The target is a helix-turn-helix transcriptional regulator from Abiotrophia.

Target sequence: MCKHNILWNKISELLDKTELTKAEVARRANISTSLLPAIRNGKVKKPSFELICKLSDAFNVDINYFREES

Starting minibinder: DGGDYEADVKEDEVLSLVRAASSPAAITLLKRSVMYLEYILPMEEDDLAAAPAGSPAAITTLAKIKKYRRLLRIARRAL

Predicted structure:
Amino acid sequence: MCKHNILWNKISELLDKTELTKAEVARRANISTSLLPAIRNGKVKKPSFELICKLSDAFNVDINYFREES
Amino acid sequence: DGGDYEADVKEDEVLSLVRAASSPAAITLLKRSVMYLEYILPMEEDDLAAAPAGSPAAITTLAKIKKYRRLLRIARRAL
Repeated sequence: MCKHNILWNKISELLDKTELTKAEVARRANISTSLLPAIRNGKVKKPSFELICKLSDAFNVDINYFREES
Repeated sequence: DGGDYEADVKEDEVLSLVRAASSPAAITLLKRSVMYLEYILPMEEDDLAAAPAGSPAAITTLAKIKKYRRLLRIARRAL
């Protein structure tokens, strides 16, 4: 598995906190239901601005949530 | 819905937001652009570090990093 899948770690944390399903997040973000598994599996290496904005809006967090913590 | 997965920040779009930075909508988008640049730059820096020296990937990634750092500086100053 990808060692530095920070995006998925943050998405997973938000899913746990919000109790939203992956399907519900995909619906809110207007993204394919296959995109979240692709992120989990490391297939989305560098997410686009649009994708990050869609995730931010779906979870009601700002983009800084998805950054690697220092 | 195959959203745009290619990570690139368009210089003309950022500069347009800077010119319109008296508008609340432009300020909001410019702030999001700053956050995204801060998000993506470490990933580009990691890619550069992993790329073979002098390779096309290294040249492309370095050019992107230089562009993003310049745009980040411009955007931060406008906010």

Every structure and outcome we discuss is a computer prediction, and none has been confirmed by experiment.

## Round 1: A7W, R32K and Y36Q

We begin with three binder mutations, A7W, R32K and Y36Q. Ala7, in a loop, rests against the target's Lys46. On helix 2, Arg32 lies against target Phe49 and Cys53, hydrogen-bonds to Ser56 and forms a salt bridge with Asp57. The binder's Tyr36 hydrogen-bonds to the backbone of target Pro47 and touches Ser48, Phe49 and Ile52.

The variant is predicted to bind far worse, so the starting design remains our baseline, the best so far. No reliable pose emerges. Disturbing two well-connected helix residues is a plausible cause, but we cannot separate the three mutations.

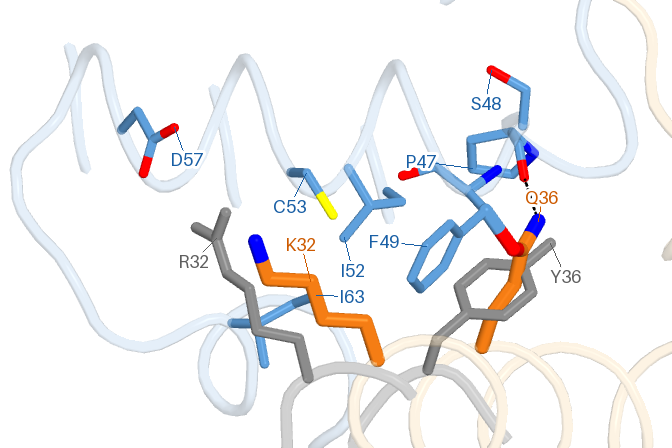
R32K and Y36Q near target Pro47, Phe49 and Asp57, with old side chains gray, new ones orange and target residues blue. The close-ups each come from a single predicted structure, whose polar contacts are dashed; some don't hold up in repeat predictions, and the text doesn't count them.

## Round 2: M43F and E44D

Next come M43F and E44D on helix 2. Both original residues lean on the target's Lys46, and Glu44 also pairs with its charge.

Predicted binding is far worse, and we keep the baseline. Phe43 still touches that lysine, while Asp44 retains the salt bridge but loses the packing. The shorter acid or the stiffer ring may fit poorly here.

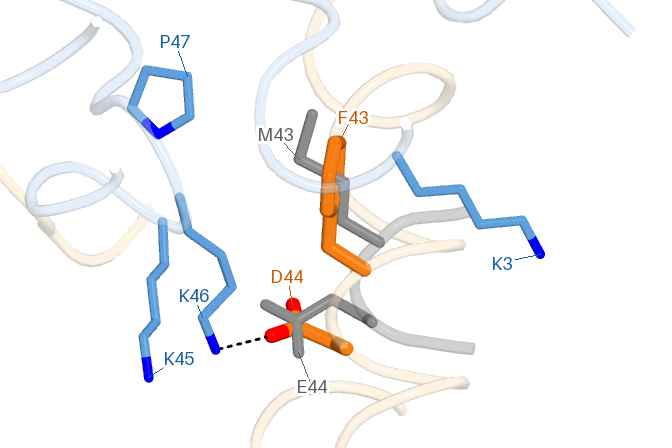
M43F and E44D beside target Lys45, Lys46 and Pro47.

## Round 3: A7G

A7G removes the methyl group from the loop alanine that sits against target Lys46.

This design is predicted to bind better and becomes the baseline. Gly7 only grazes target Lys46 and Ser48, but its neighbours gain. Binder Tyr5 makes a backbone-to-backbone hydrogen bond with target Ser48, and binder Glu6 touches target Val44 and hydrogen-bonds to the backbone of Lys45. Glycine's flexibility probably lets the loop settle along the target.

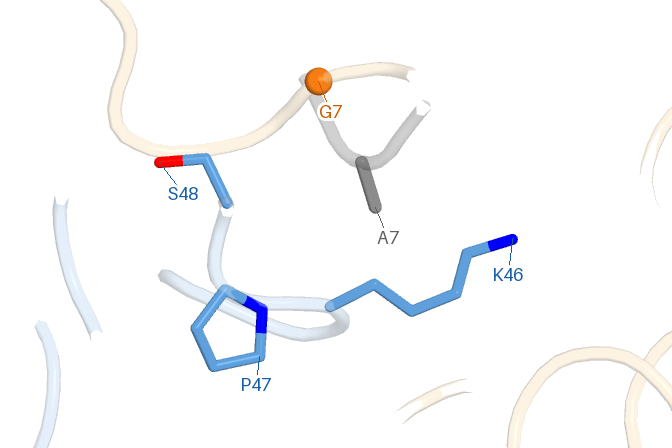
A7G beside target Lys46, Pro47 and Ser48.

## Round 4: D47E

D47E lengthens a helix 2 acid that forms a salt bridge with target Lys46.

The prediction hardly changes, so Asp47 stays. Glu47 keeps the bridge and adds packing on the lysine, while binder Met43 moves from that lysine to target Pro47. Either acid seems to serve.

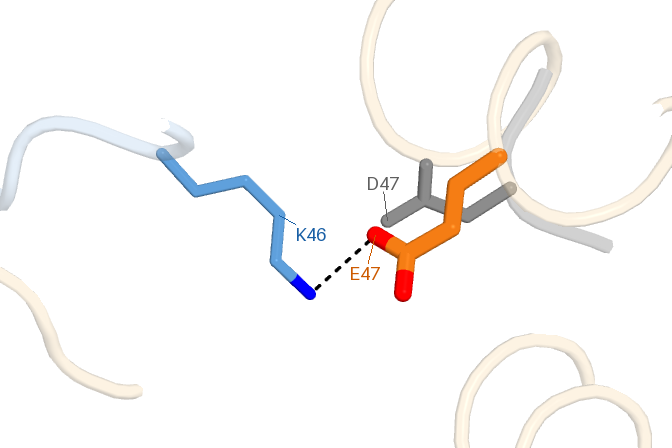
D47E next to target Lys46.

## Round 5: D1F, E44Y and K64Y

Now consider D1F, E44Y and K64Y. In this baseline, Asp1 only brushes target Asn30 and Lys54. Glu44 packs and pairs with target Lys46, and the binder's Lys64, on helix 3, holds a like charge near that same lysine.

The trio is predicted to bind better, and all three carry forward. Phe1 lies against target Ala38 and Lys43, Tyr44 rests on target Lys46, and Tyr64 has no lasting contact. Binder Asp46 also ends up near target Glu68. New nonpolar packing and relief of the repulsion between lysines could both help, though neither is isolated.

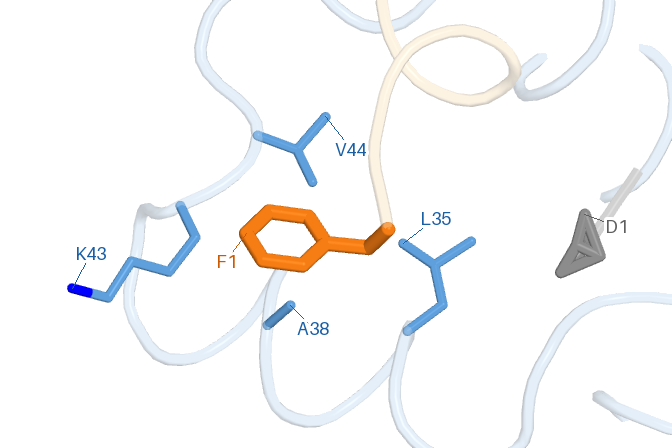
D1F near target Ala38 and Lys43, with the old binder laid onto the new pose.

## Round 6: T28R

T28R puts a long, positive side chain in place of a helix 2 threonine that has no stable contact with the target.

It is predicted to bind about as well, and the baseline stands. Arg28 finds no partner either, which probably explains the indifference.

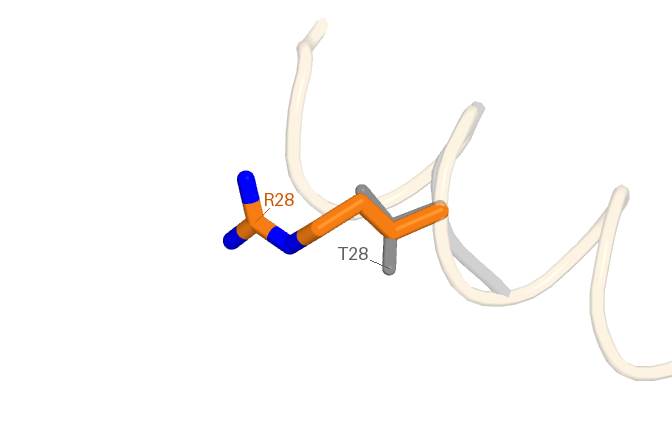
T28R, with no target residue close enough to draw.

## Round 7: R32S

R32S shortens the arginine that reaches target Phe49, Cys53, Ser56 and Asp57.

This single mutation is predicted to bind far worse and is dropped. There is no dependable pose to inspect, but serine may simply be too short to cover this patch.

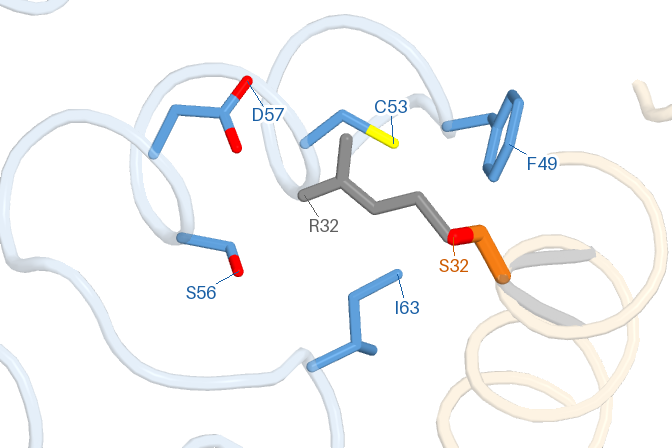
R32S laid onto the earlier design's pose, near target Phe49, Cys53, Ser56 and Asp57.

## Round 8: S33Y and D46R

S33Y and D46R both lie on helix 2. Ser33 scarcely reaches target Phe49, and Asp46 sits near another negative charge, target Glu68.

Together they are predicted to bind better, giving us a new baseline. Tyr33 now packs against Phe49, and Arg46 forms a salt bridge with Glu68. A ring covers a hydrophobic neighbour, and repulsion becomes attraction. Either or both could account for the gain.

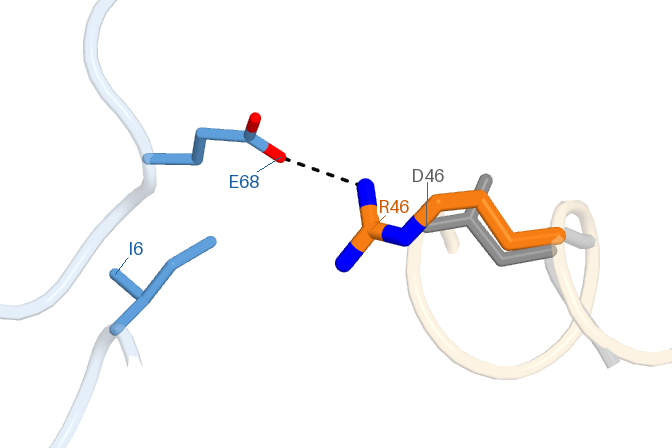
D46R with target Ile6 and Glu68.

## Round 9: R32M and Y36A

R32M and Y36A change two residues that share target Phe49. Arg32 also bonds to target Ser56 and Asp57, while Tyr36 meets target Pro47, Ser48 and Ile52.

The pair is predicted to bind far worse, and we discard it. The binder cannot be placed with confidence. Alanine lacks both tyrosine's ring and its hydroxyl, a likely cost, although the methionine may contribute.

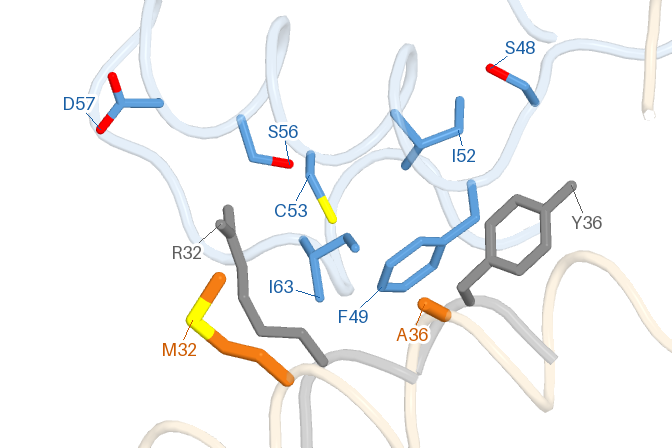
R32M and Y36A near target Phe49, Ile52, Ser56 and Asp57.

## Round 10: S55T

S55T adds a methyl group to a binder loop residue with no persistent target contact.

Predicted binding stays level, and we retain serine. Threonine makes no steady contact either, so the interface probably does not feel the difference.

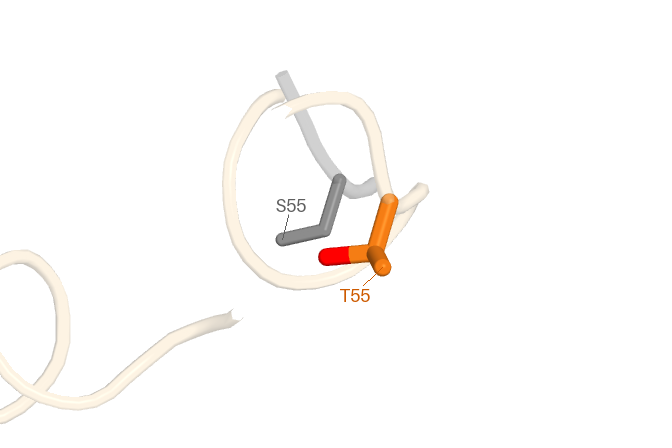
S55T, with no target residue within drawing distance.

## Round 11: R32Q

R32Q substitutes a neutral amide for the arginine spanning target Phe49, Cys53, Ser56 and Asp57.

The variant is predicted to bind about the same, and Arg32 remains. Gln32 keeps only the packing on Phe49, so the salt bridge appears dispensable in this baseline. Why does glutamine manage where serine did not? Its greater reach may be enough, but the binder now also has Tyr33 on Phe49, which could cushion the loss.

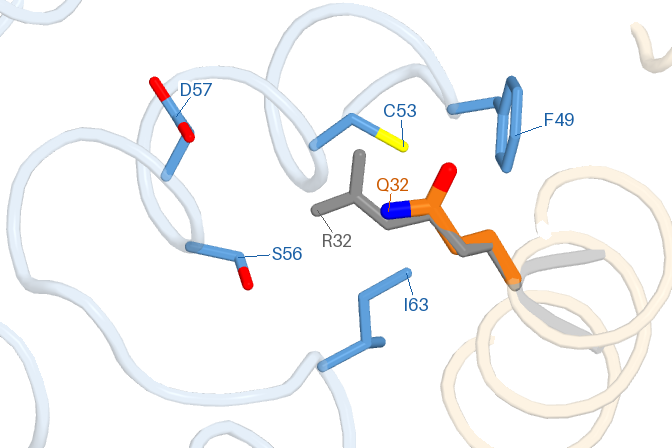
R32Q facing target Phe49, Cys53, Ser56 and Asp57.

## Round 12: E6L and Y33S

Here we have E6L and Y33S. In the loop, Glu6 touches target Val44 and hydrogen-bonds to the backbone of Lys45 and Lys46. The binder's Tyr33 lies against target Phe49.

The result is far worse predicted binding, so neither is kept. Leu6 merely skims target Ser48, Ser33 hardly meets Phe49, and binder Tyr5 loses its backbone bond to Ser48. New contacts from binder Tyr36 and Met43 do not compensate. Leucine's side chain cannot hydrogen-bond, so the loop probably loosens just as the helix loses ring packing.

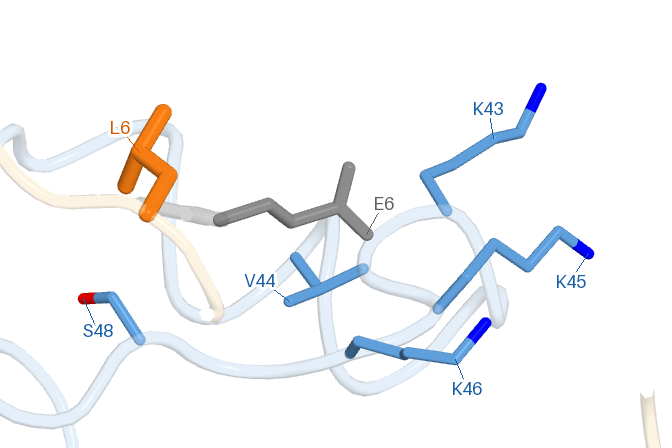
E6L near target Val44, Lys45, Lys46 and Ser48.

## Round 13: M35Q and E38D

M35Q and E38D take us to another patch. On helix 2, Met35 rests on target Asp62, Ile63 and Asn64, and Glu38 forms a salt bridge with target Arg67.

We see essentially no change in predicted binding, and the baseline holds. Gln35 hydrogen-bonds to Asp62 while still touching Ile63 and Asn64. Asp38 contacts Arg67 without the bridge. This fairly polar patch seems to accept either arrangement.

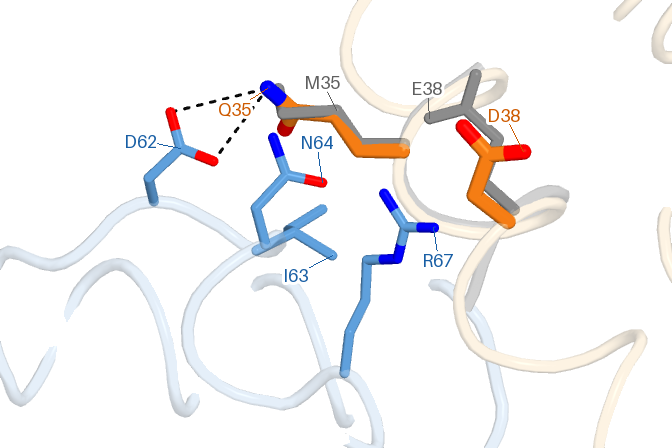
M35Q and E38D with target Asp62, Ile63, Asn64 and Arg67.

## Round 14: E38R and Y44E

E38R reverses the charge paired with target Arg67, and Y44E restores an acid where tyrosine lies on target Lys46.

This variant is predicted to bind much like the baseline and is not adopted. Arg38 packs against Arg67 despite their like charges. Glu44 regains its salt bridge, while binder Met43 loses touch with Lys46. The effects may cancel, or neither charge pair may matter much.

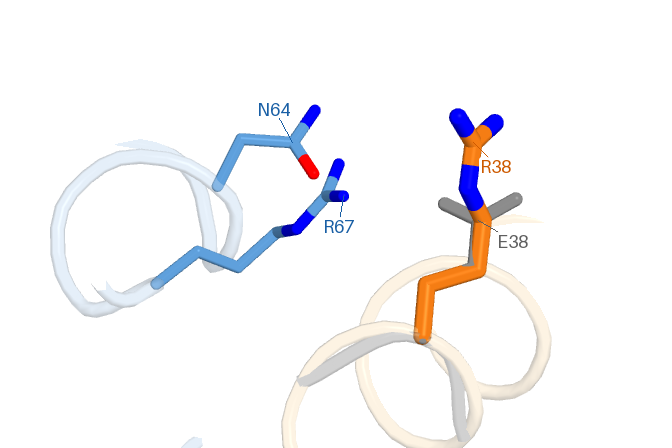
E38R beside target Asn64 and Arg67.

## Round 15: Y5V and Y39W

Y5V and Y39W replace two tyrosines. Tyr5 touches target Leu35 and Leu51 and shares a backbone hydrogen bond with Ser48. On helix 2, Tyr39 sits among target Pro47, Ile52, Phe66 and Arg67.

The design is predicted to bind far worse, and both tyrosines stay. Val5 loses Leu51 but keeps its other contacts. Trp39 retains its neighbours and adds a hydrogen bond to the backbone of Phe66. Valine may be too small or tryptophan too bulky, though the contacts hardly explain so large a drop.

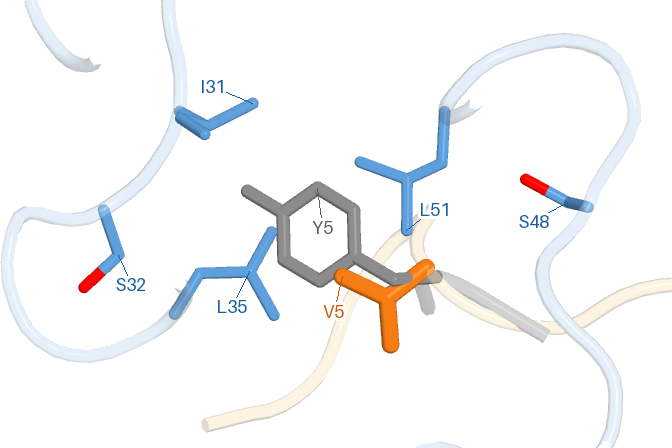
Y5V near target Leu35, Ser48 and Leu51.

## Round 16: A53P and K67M

A53P alters a binder loop, and K67M alters helix 3. Neither original residue steadily touches the target.

Binding is predicted to be about equal, so we move on without them. The new residues also stay off the interface, and an added contact between binder Met43 and target Pro47 brings no evident benefit.

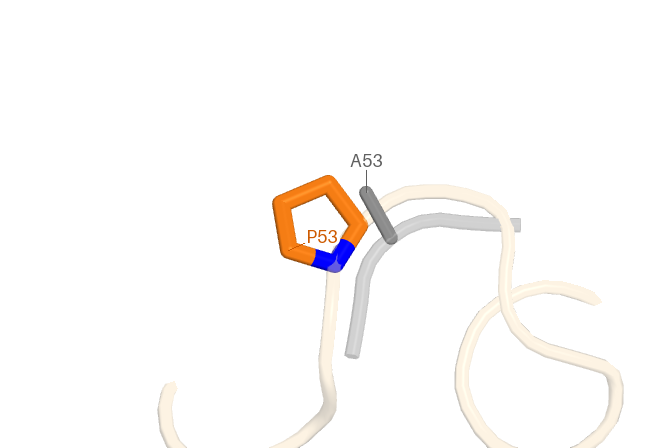
A53P, with no target residue near enough to show.

## Round 17: I40Y

I40Y places an aromatic ring on helix 2, where isoleucine lies against target Lys46.

It is predicted to bind far worse, and Ile40 is retained. Tyr40 keeps Lys46 and adds packing and a hydrogen bond to the backbone of target Pro47. Other contacts appear too, including a salt bridge from binder Lys10 to target Glu50. However, binder Arg32 loses its bond to target Ser56, and binder Met43 leaves Lys46. The larger ring may unsettle the overall fit, despite the added contacts.

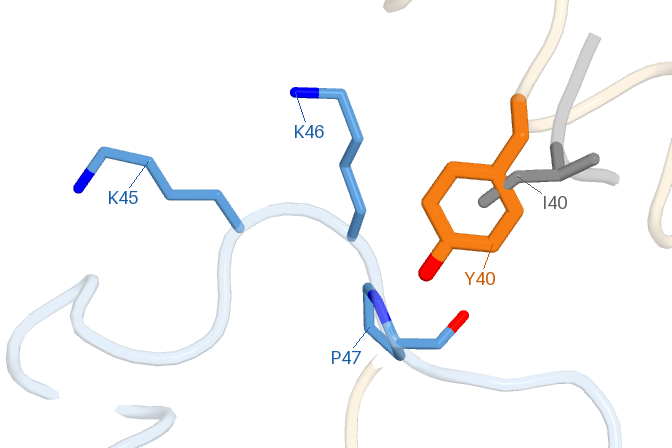
I40Y beside target Lys45, Lys46 and Pro47.

## Round 18: Y5E, E6D and R46E

Y5E, E6D and R46E each install an acid. Tyr5 and Glu6 hold the binder's loop against target Leu35, Leu51 and the stretch from Val44 to Ser48. Binder Arg46 pairs with target Glu68.

The combination is predicted to bind worse and is set aside. The pose shifts, and none of the new residues holds a stable contact, though binder Met43 gains target Pro47. Lost packing, shorter reach and a reversed charge could each contribute.

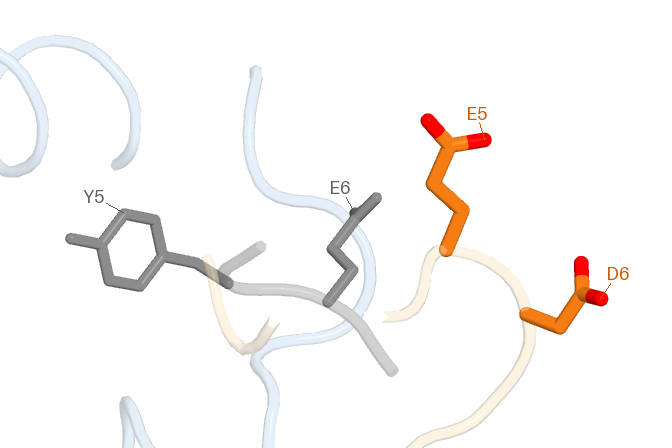
Y5E and E6D, with the old binder laid onto the new pose and no target residue close enough to draw.

## What this target wants

The best design is the one from round 8, carrying D1F, A7G, S33Y, E44Y, D46R and K64Y. It is predicted to bind far better than the start, with a confidently modelled interface.

Final sequence: FGGDYEGDVKEDEVLSLVRAASSPAAITLLKRYVMYLEYILPMYERDLAAAPAGSPAAITTLAYIKKYRRLLRIARRAL

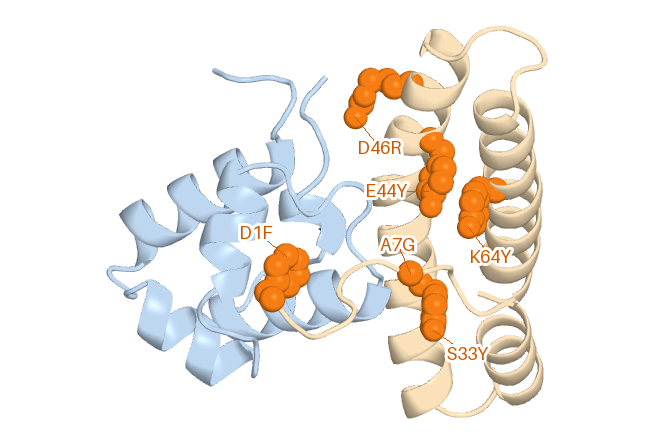
The final complex, with the target pale blue, the binder pale orange and side chains that differ from the start as orange spheres.

The predictions favor a binder that grips with helix 2 and its opening loop. On the helix, they favor tyrosines at 33, 36 and 39 over the target's hydrophobic Pro47, Phe49, Ile52 and Phe66, with a long side chain such as arginine or glutamine at binder position 32. Around target Lys46, the favored binder offers Ile40, Met43, Tyr44 and an acid at 47, with no lysine at 64. Its Arg46 complements target Glu68, while its positions 35 and 38 appear more forgiving.

In the loop, the predictions favor aromatics at 1 and 5, a hydrogen-bonding glutamate at 6 and glycine at 7. That glycine is the only gain isolated by a single mutation.

They argue against serine at binder position 32 and tyrosine at 40. Less directly, because the mutations came in groups, they discourage shrinking Tyr5, Tyr33 or Tyr36, replacing Glu6, or enlarging Tyr39 or Met43. The mutations tried away from the interface, at 28, 53, 55 and 67, offer no predicted advantage.